# Substitutions in a minibinder against 4-carboxymuconolactone decarboxylase

The target is 4-carboxymuconolactone decarboxylase from Pseudomonadota.

Target sequence: MSEENSEKDLFQLGLKIRREVLGDDYVDAALAAGADFNGDFQRYITSSAWGAVWGRDTLSKRDRSLITICQLAALGHHEELALHIRAIKNTGLSREDVKEALIQVAVYSGVPAANSAYRVANKVFKEIDDLAQ

Starting binder sequence: VRRRIRRLLRIYREFKAEIDAEFAELARAGTGESPEDRDARRQEALMGLEALLIQAIRRVLREAQ

All structures and binding outcomes here are computed predictions, and none is a laboratory measurement.

1. With F15H, the binder is expected to bind far less tightly than the starting design. Phe15, on the binder's first helix, lies against the target's Lys126, Glu127 and Asp130. These residues are charged, but the carbon portions of their side chains offer a surface for an aromatic ring. Histidine is smaller and more polar, and may cover that surface less well than this binder needs. The mutant cannot be placed reliably on the target, so there are no new contacts to check that idea against. The starting design remains the parent sequence, the best so far and the one on which the next mutant is built.

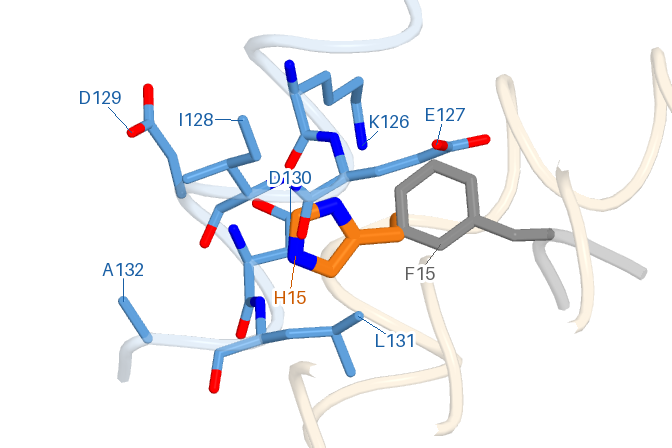
F15H is overlaid on the parent's pose near target Lys126, Glu127 and Asp130, with the old side chain in gray, the new one in orange and the target's residues in blue. These views use one predicted model apiece and draw its polar contacts as dashes; some don't hold up in repeat predictions, and the text doesn't count them.

2. My read on R7N is a large predicted loss in affinity. Arg7, also on the binder's first helix, rests against the target's last residue, Gln133, and hydrogen-bonds to its backbone. Asparagine can donate hydrogen bonds too, but it is much shorter and uncharged, so lost reach or lost charge could be responsible. No dependable binding position emerges for the mutant, and Arg7 stays.

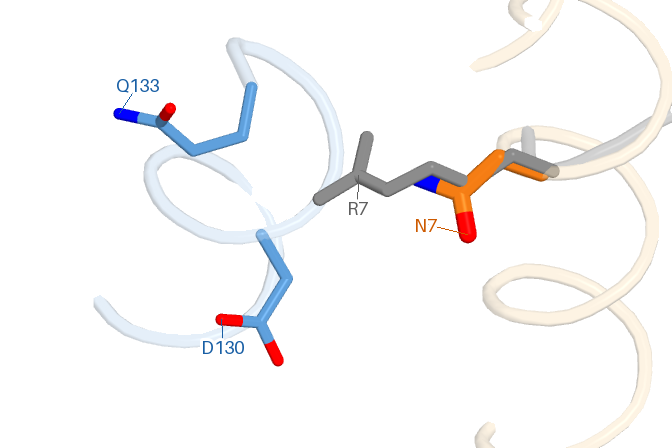
R7N is superimposed on the parent's pose beside target Asp130 and Gln133.

3. Carrying G48R, the binder is predicted to be much weaker than the parent sequence. Gly48 sits on the binder's second helix and only grazes target Arg86. An arginine here brings a long, positively charged side chain toward another of the same kind, making both repulsion and crowding plausible. The modelled complex is too uncertain to distinguish between them, and the substitution is dropped.

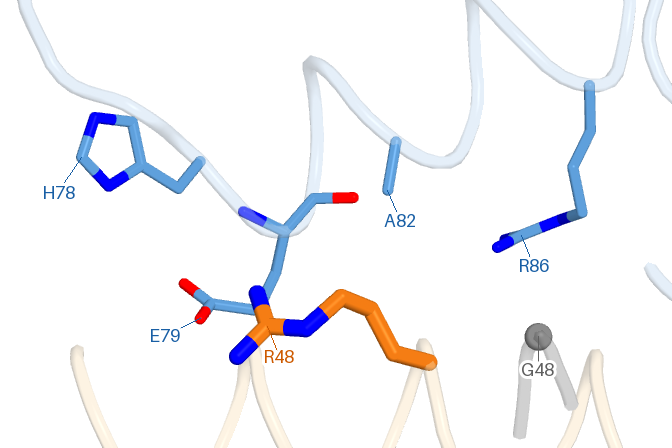
G48R is laid onto the parent's pose among target His78, Glu79, Ala82 and Arg86.

4. With Y12N, the modelled binder appears to hold the target less tightly. Tyr12, on the binder's first helix, makes only glancing contact with target Leu131, and asparagine makes no lasting contact at all. So small a difference does not readily explain the loss. The ring may help support the binder's own fold, or asparagine's poor fit to helical structure may matter. The parent sequence keeps its tyrosine.

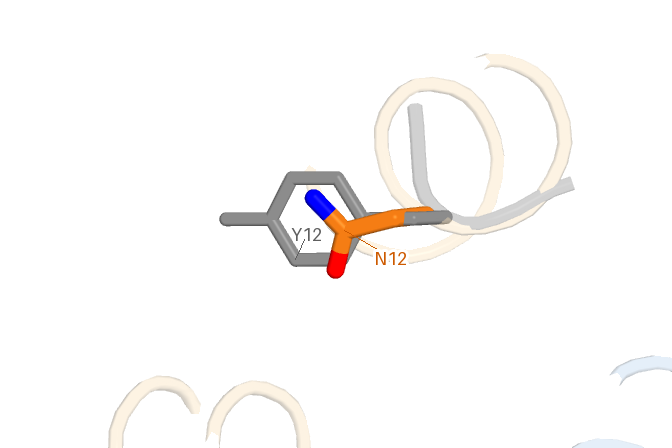
Y12N is shown with no target residue close enough to be drawn.

5. The binder is changed by R7E, and what follows is a severe impairment of predicted binding. The packing and backbone hydrogen bond between binder Arg7 and target Gln133 disappear. The binder settles into a different position, where its Glu7 just brushes target Arg86 and Leu131. Both replacements at position 7 shorten the side chain and remove its positive charge, which suggests that arginine's length, charge or both help to orient the starting design. Arg7 is retained.

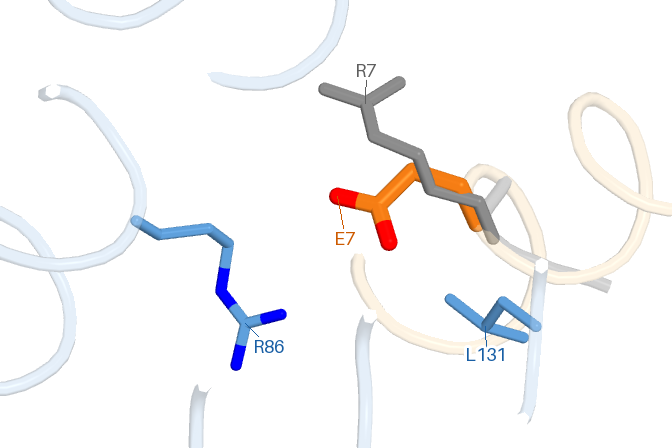
R7E is shown near target Arg86 and Leu131, with the parent binder laid onto the mutant's pose.

6. With G48Q, the binder is expected to bind more tightly. Where glycine hardly reached target Arg86, glutamine packs against target Tyr26, Leu83 and Arg86. It also hydrogen-bonds to Arg86 and to the target backbone at Glu79 and Leu83. Its neutral amide can both donate and accept hydrogen bonds, which probably lets it occupy this space without the excess length or positive charge of arginine. Nearby, binder Ala51 gains contact with target Asp25, while binder Leu52 loses contact with target Arg86. The G48Q mutant becomes the parent sequence.

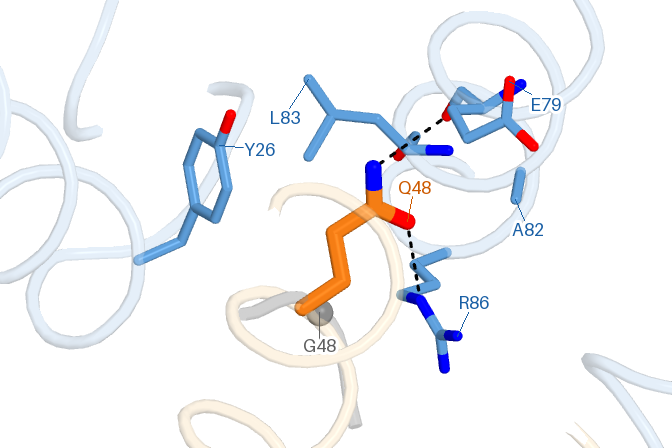
G48Q is shown with target Tyr26, Glu79, Ala82, Leu83 and Arg86.

7. I read Q48V as a steep drop in predicted affinity. Valine still meets target Leu83, but gives up the packing against target Tyr26 and Arg86 along with all of glutamine's hydrogen bonds. Binder Leu52 also changes partners, returning to target Arg86 and leaving Glu127 and Leu131. A short hydrophobic side chain therefore seems a poor stand-in for glutamine's reach and polar tip. Gln48 stays in the parent sequence.

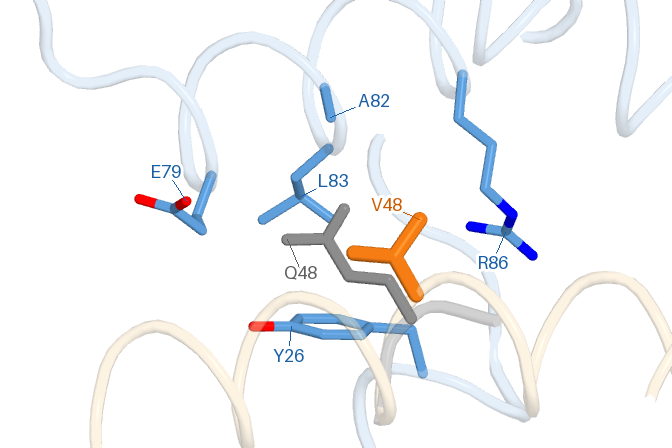
Q48V is drawn among target Tyr26, Glu79, Ala82, Leu83 and Arg86.

8. Carrying F15H alongside Gln48, the binder is predicted to be far weaker than the parent sequence. Binder Phe15 still lies across target Lys126, Glu127 and Asp130 in the parent, and the histidine mutant again has no trustworthy placement. The added contacts on the second helix apparently cannot make up for this substitution on the first, and it is discarded.

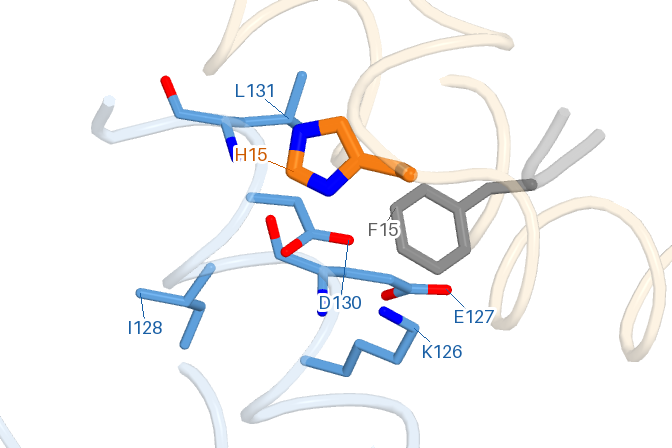
F15H is overlaid on the pose of the Gln48 parent, near target Lys126, Glu127 and Asp130.

9. With A21E, the binder appears in the prediction to bind about as tightly as before. Position 21, on the binder's first helix, has no consistent contact with the target as either alanine or glutamate. Both residues suit a helix, and the added charge presumably has no target partner within reach. The parent sequence is unchanged.

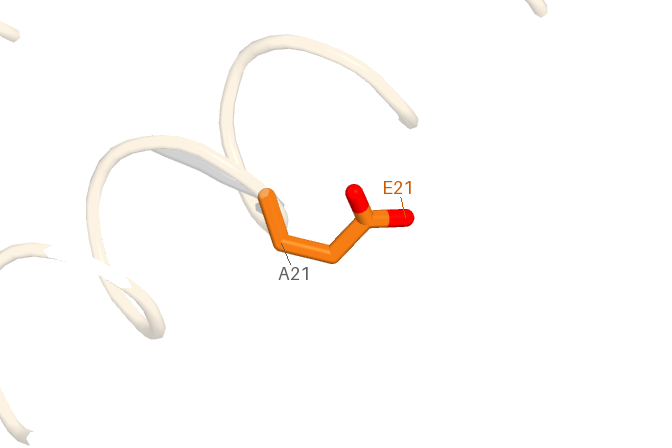
A21E is shown on the binder, with no target residue near enough to include.

10. The substitution L52Y brings a major impairment of computed binding. Leu52, on the binder's second helix, nestles against target Glu127, Ile128 and Leu131, a largely hydrophobic patch well matched to an aliphatic side chain. Tyrosine is longer and more rigid, and it ends in a polar hydroxyl. It may simply not fit, although the mutant's position is too uncertain to reveal a specific clash. Leu52 is kept.

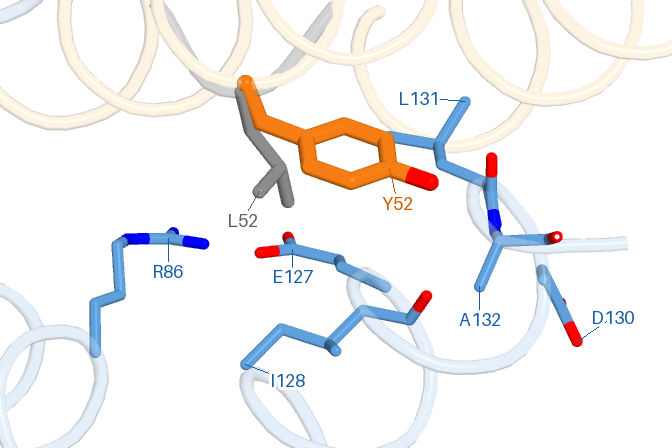
L52Y is superimposed on the parent's pose beside target Arg86, Glu127, Ile128 and Leu131.

11. With A51I, tighter binding is expected. On the binder's second helix, isoleucine touches the same target residues as alanine did, Asp25 and Tyr26, but its larger hydrophobic side chain probably covers them more fully. The surroundings adjust too. Binder Gln55 gains a hydrogen bond to target Asp25, while binder Met47 loses contact with target Ala30 and binder Ile54 with target Asp25. The benefit could come from the packing, the new hydrogen bond or both. Ile51 joins Gln48 in the parent sequence.

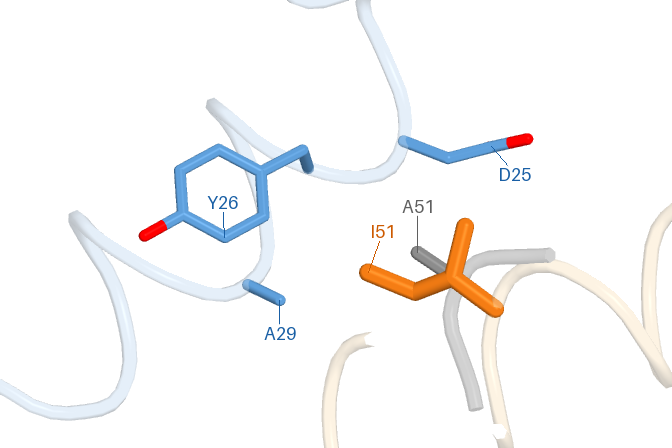
A51I is shown next to target Asp25, Tyr26 and Ala29.

12. My read on F15H in this parent sequence is no real difference in predicted affinity. Histidine preserves phenylalanine's packing against target Lys126 and Glu127, and replaces the packing against target Asp130 with a hydrogen bond. The same substitution was very damaging in mutants 1 and 8, and this sequence differs from mutant 8 only by Ile51. A reasonable inference is that a better-anchored second helix makes the binder less reliant on its Phe15. The effect of a substitution can thus depend heavily on the rest of the sequence. With no gain from histidine, Phe15 stays.

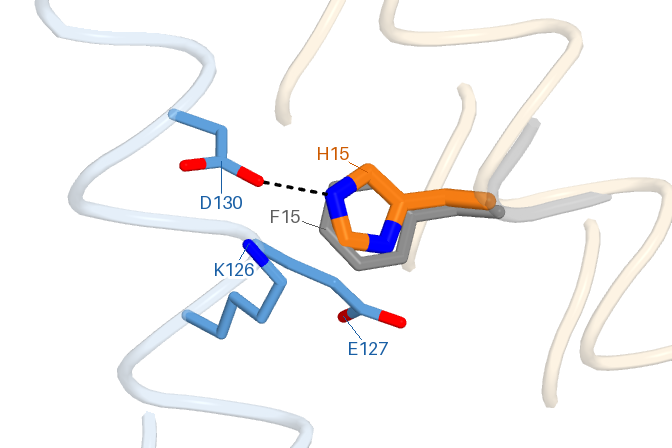
F15H is drawn in the binder carrying Gln48 and Ile51, with target Lys126, Glu127 and Asp130.

13. Carrying E18D, the binder is predicted to be about as strong as the parent sequence. The substitution shortens a side chain on the binder's first helix while keeping its negative charge. Neither version engages the target steadily, which probably explains why the length matters so little. Glu18 is retained.

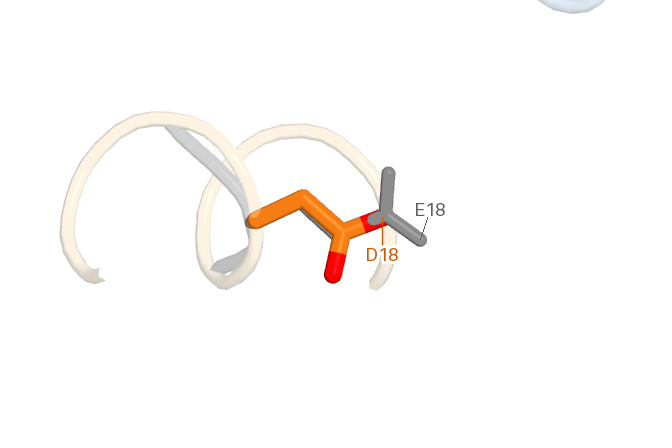
E18D is shown with no target residue in drawing range.

14. With V60A, the modelled binder appears to hold the target about equally well. Position 60 lies toward the end of the binder's second helix, and neither valine nor alanine keeps up a contact with the target. Elsewhere, binder Arg7 picks up packing against target Gln133, but this brings no evident overall benefit. The parent sequence keeps Val60.

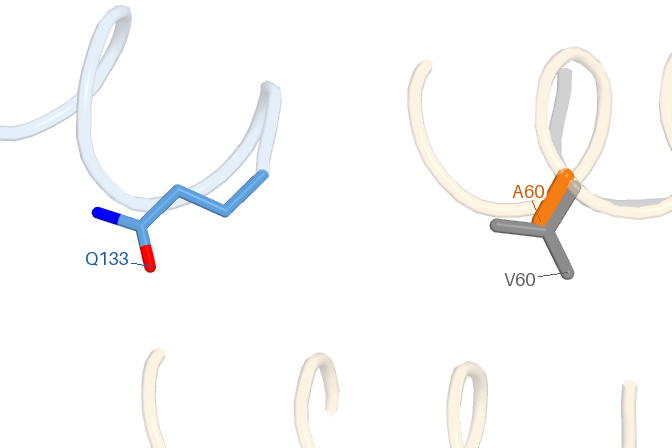
V60A is shown with target Gln133.

15. The binder is changed by L52V, with essentially no net effect on predicted binding. Leucine touches target Glu127, Ile128 and Leu131, whereas the shorter valine reaches only Leu131. Set beside L52Y, this suggests that the site accepts a smaller aliphatic residue more readily than a bulky aromatic one. The comparison is imperfect, because tyrosine was tried before the binder had Ile51. Leu52 remains.

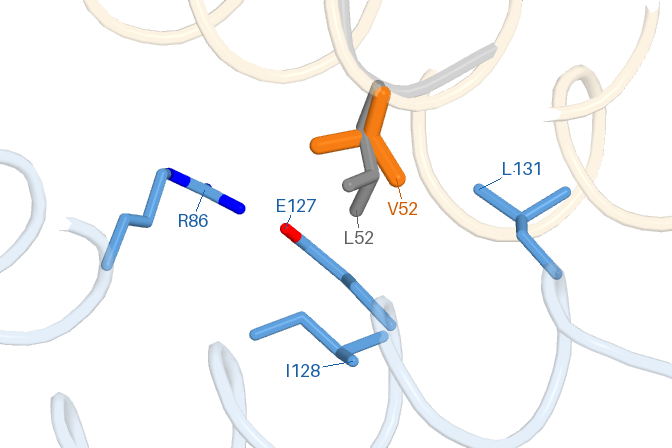
L52V is drawn beside target Arg86, Glu127, Ile128 and Leu131.

16. With V60W, the binder is expected to bind less tightly. Like valine, tryptophan at binder position 60 forms no persistent contact with the target, so the contacts leave this result unexplained. Since alanine was tolerated, the large ring may be disturbing the binder's own packing. The substitution is not carried forward.

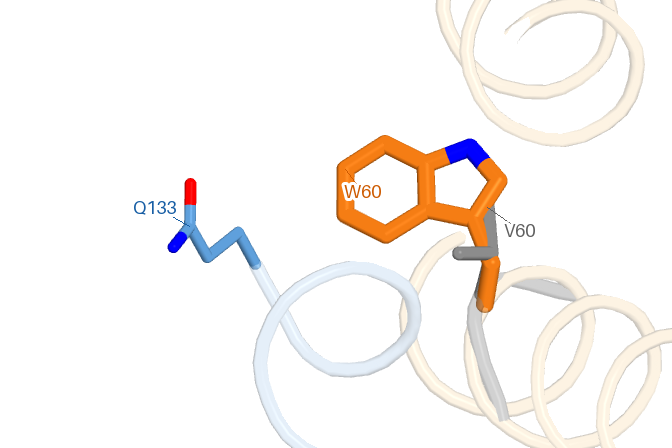
V60W is shown with target Gln133.

17. I read L26A as making no real difference to computed affinity. Binder Leu26, on the first helix, has no regular partner on the target, and neither does the alanine that replaces it. Its hydrophobic bulk seems dispensable for the interface, but removing it offers no advantage, so the parent sequence stands.

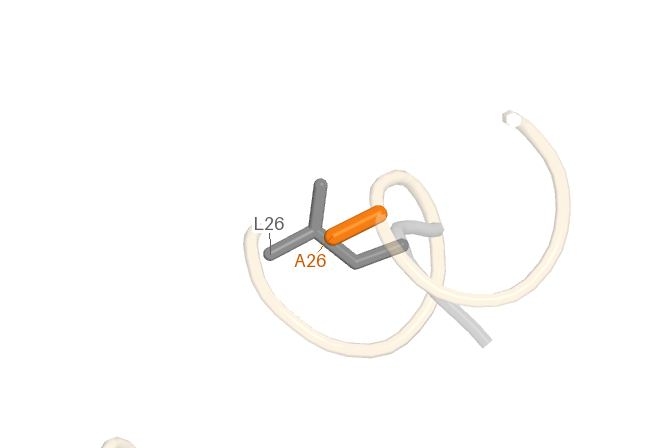
L26A is shown with no target residue close enough to appear.

18. Carrying A45Y, the binder is predicted to be stronger than the parent sequence. Ala45, on the binder's second helix, only skims target Glu79. Tyrosine packs against target Glu79, Ala82, Lys123 and Glu127, and hydrogen-bonds to target Arg86 and Glu127. The likely advantage is that the ring spans open space between two helical stretches of the target, while the hydroxyl, as both donor and acceptor, suits the oppositely charged residues there. The substitution is kept.

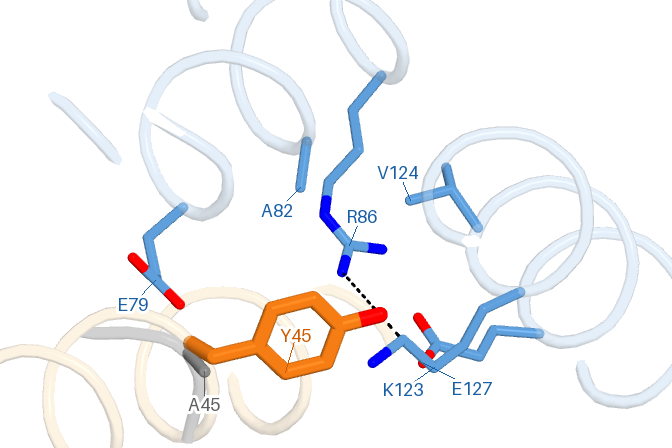
A45Y is shown among target Glu79, Ala82, Arg86, Lys123, Val124 and Glu127.

The best design overall combines A45Y, G48Q and A51I, all on the second helix. It is predicted to bind far better than the starting design, and its interface is modelled with confidence.

Final binder sequence: VRRRIRRLLRIYREFKAEIDAEFAELARAGTGESPEDRDARRQEYLMQLEILLIQAIRRVLREAQ

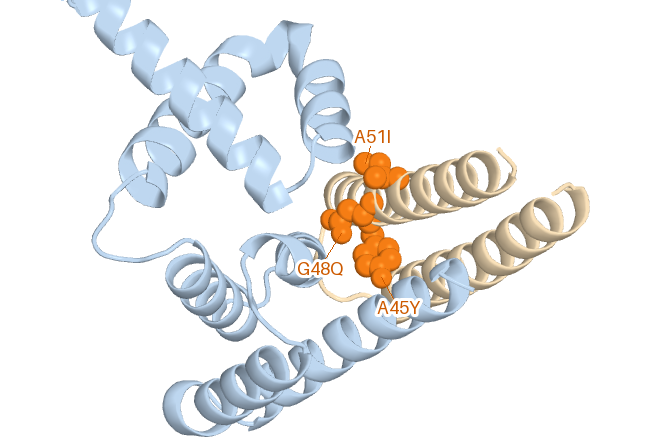
The whole final complex is shown with the target in pale blue, the binder in pale orange and the side chains from A45Y, G48Q and A51I as orange spheres.

For this target, the predictions favor growing small residues on the binder's second helix into side chains that match the surface opposite them. Position 45 benefits from tyrosine, which combines broad packing with hydrogen bonds to target Arg86 and Glu127. Position 48 does best with glutamine, a neutral side chain long enough to bond to target Arg86 and the nearby backbone. Position 51 favors the hydrophobic bulk of isoleucine against target Asp25 and Tyr26, and position 52 suits an aliphatic residue, leucine or valine, against target Leu131. On the first helix, the predictions favor keeping the long, positive Arg7 near the end of the target chain and the aromatic Phe15 over target Lys126, Glu127 and Asp130. Histidine at binder position 15 is tolerated only in the parent that has both Gln48 and Ile51.

Around these positions, the modelled interface retains salt bridges from binder Glu22, Arg41 and Arg58 to target Lys123, Glu79 and Asp25, respectively. Binder Leu8, Ile11 and Ala56 gather around target Leu131, binder Glu44 and Met47 meet target Tyr26, and binder Arg59 bonds to the target backbone at Leu131 and Ala132. None of these was substituted, so their individual importance is untested.

The predictions argue against arginine or valine at binder position 48, tyrosine at 52, and asparagine or glutamate at 7. Positions with little or no target contact offer no gain in these mutants. The substitutions at 18, 21 and 26 and alanine at 60 are about neutral, while asparagine at 12 and tryptophan at 60 weaken predicted binding.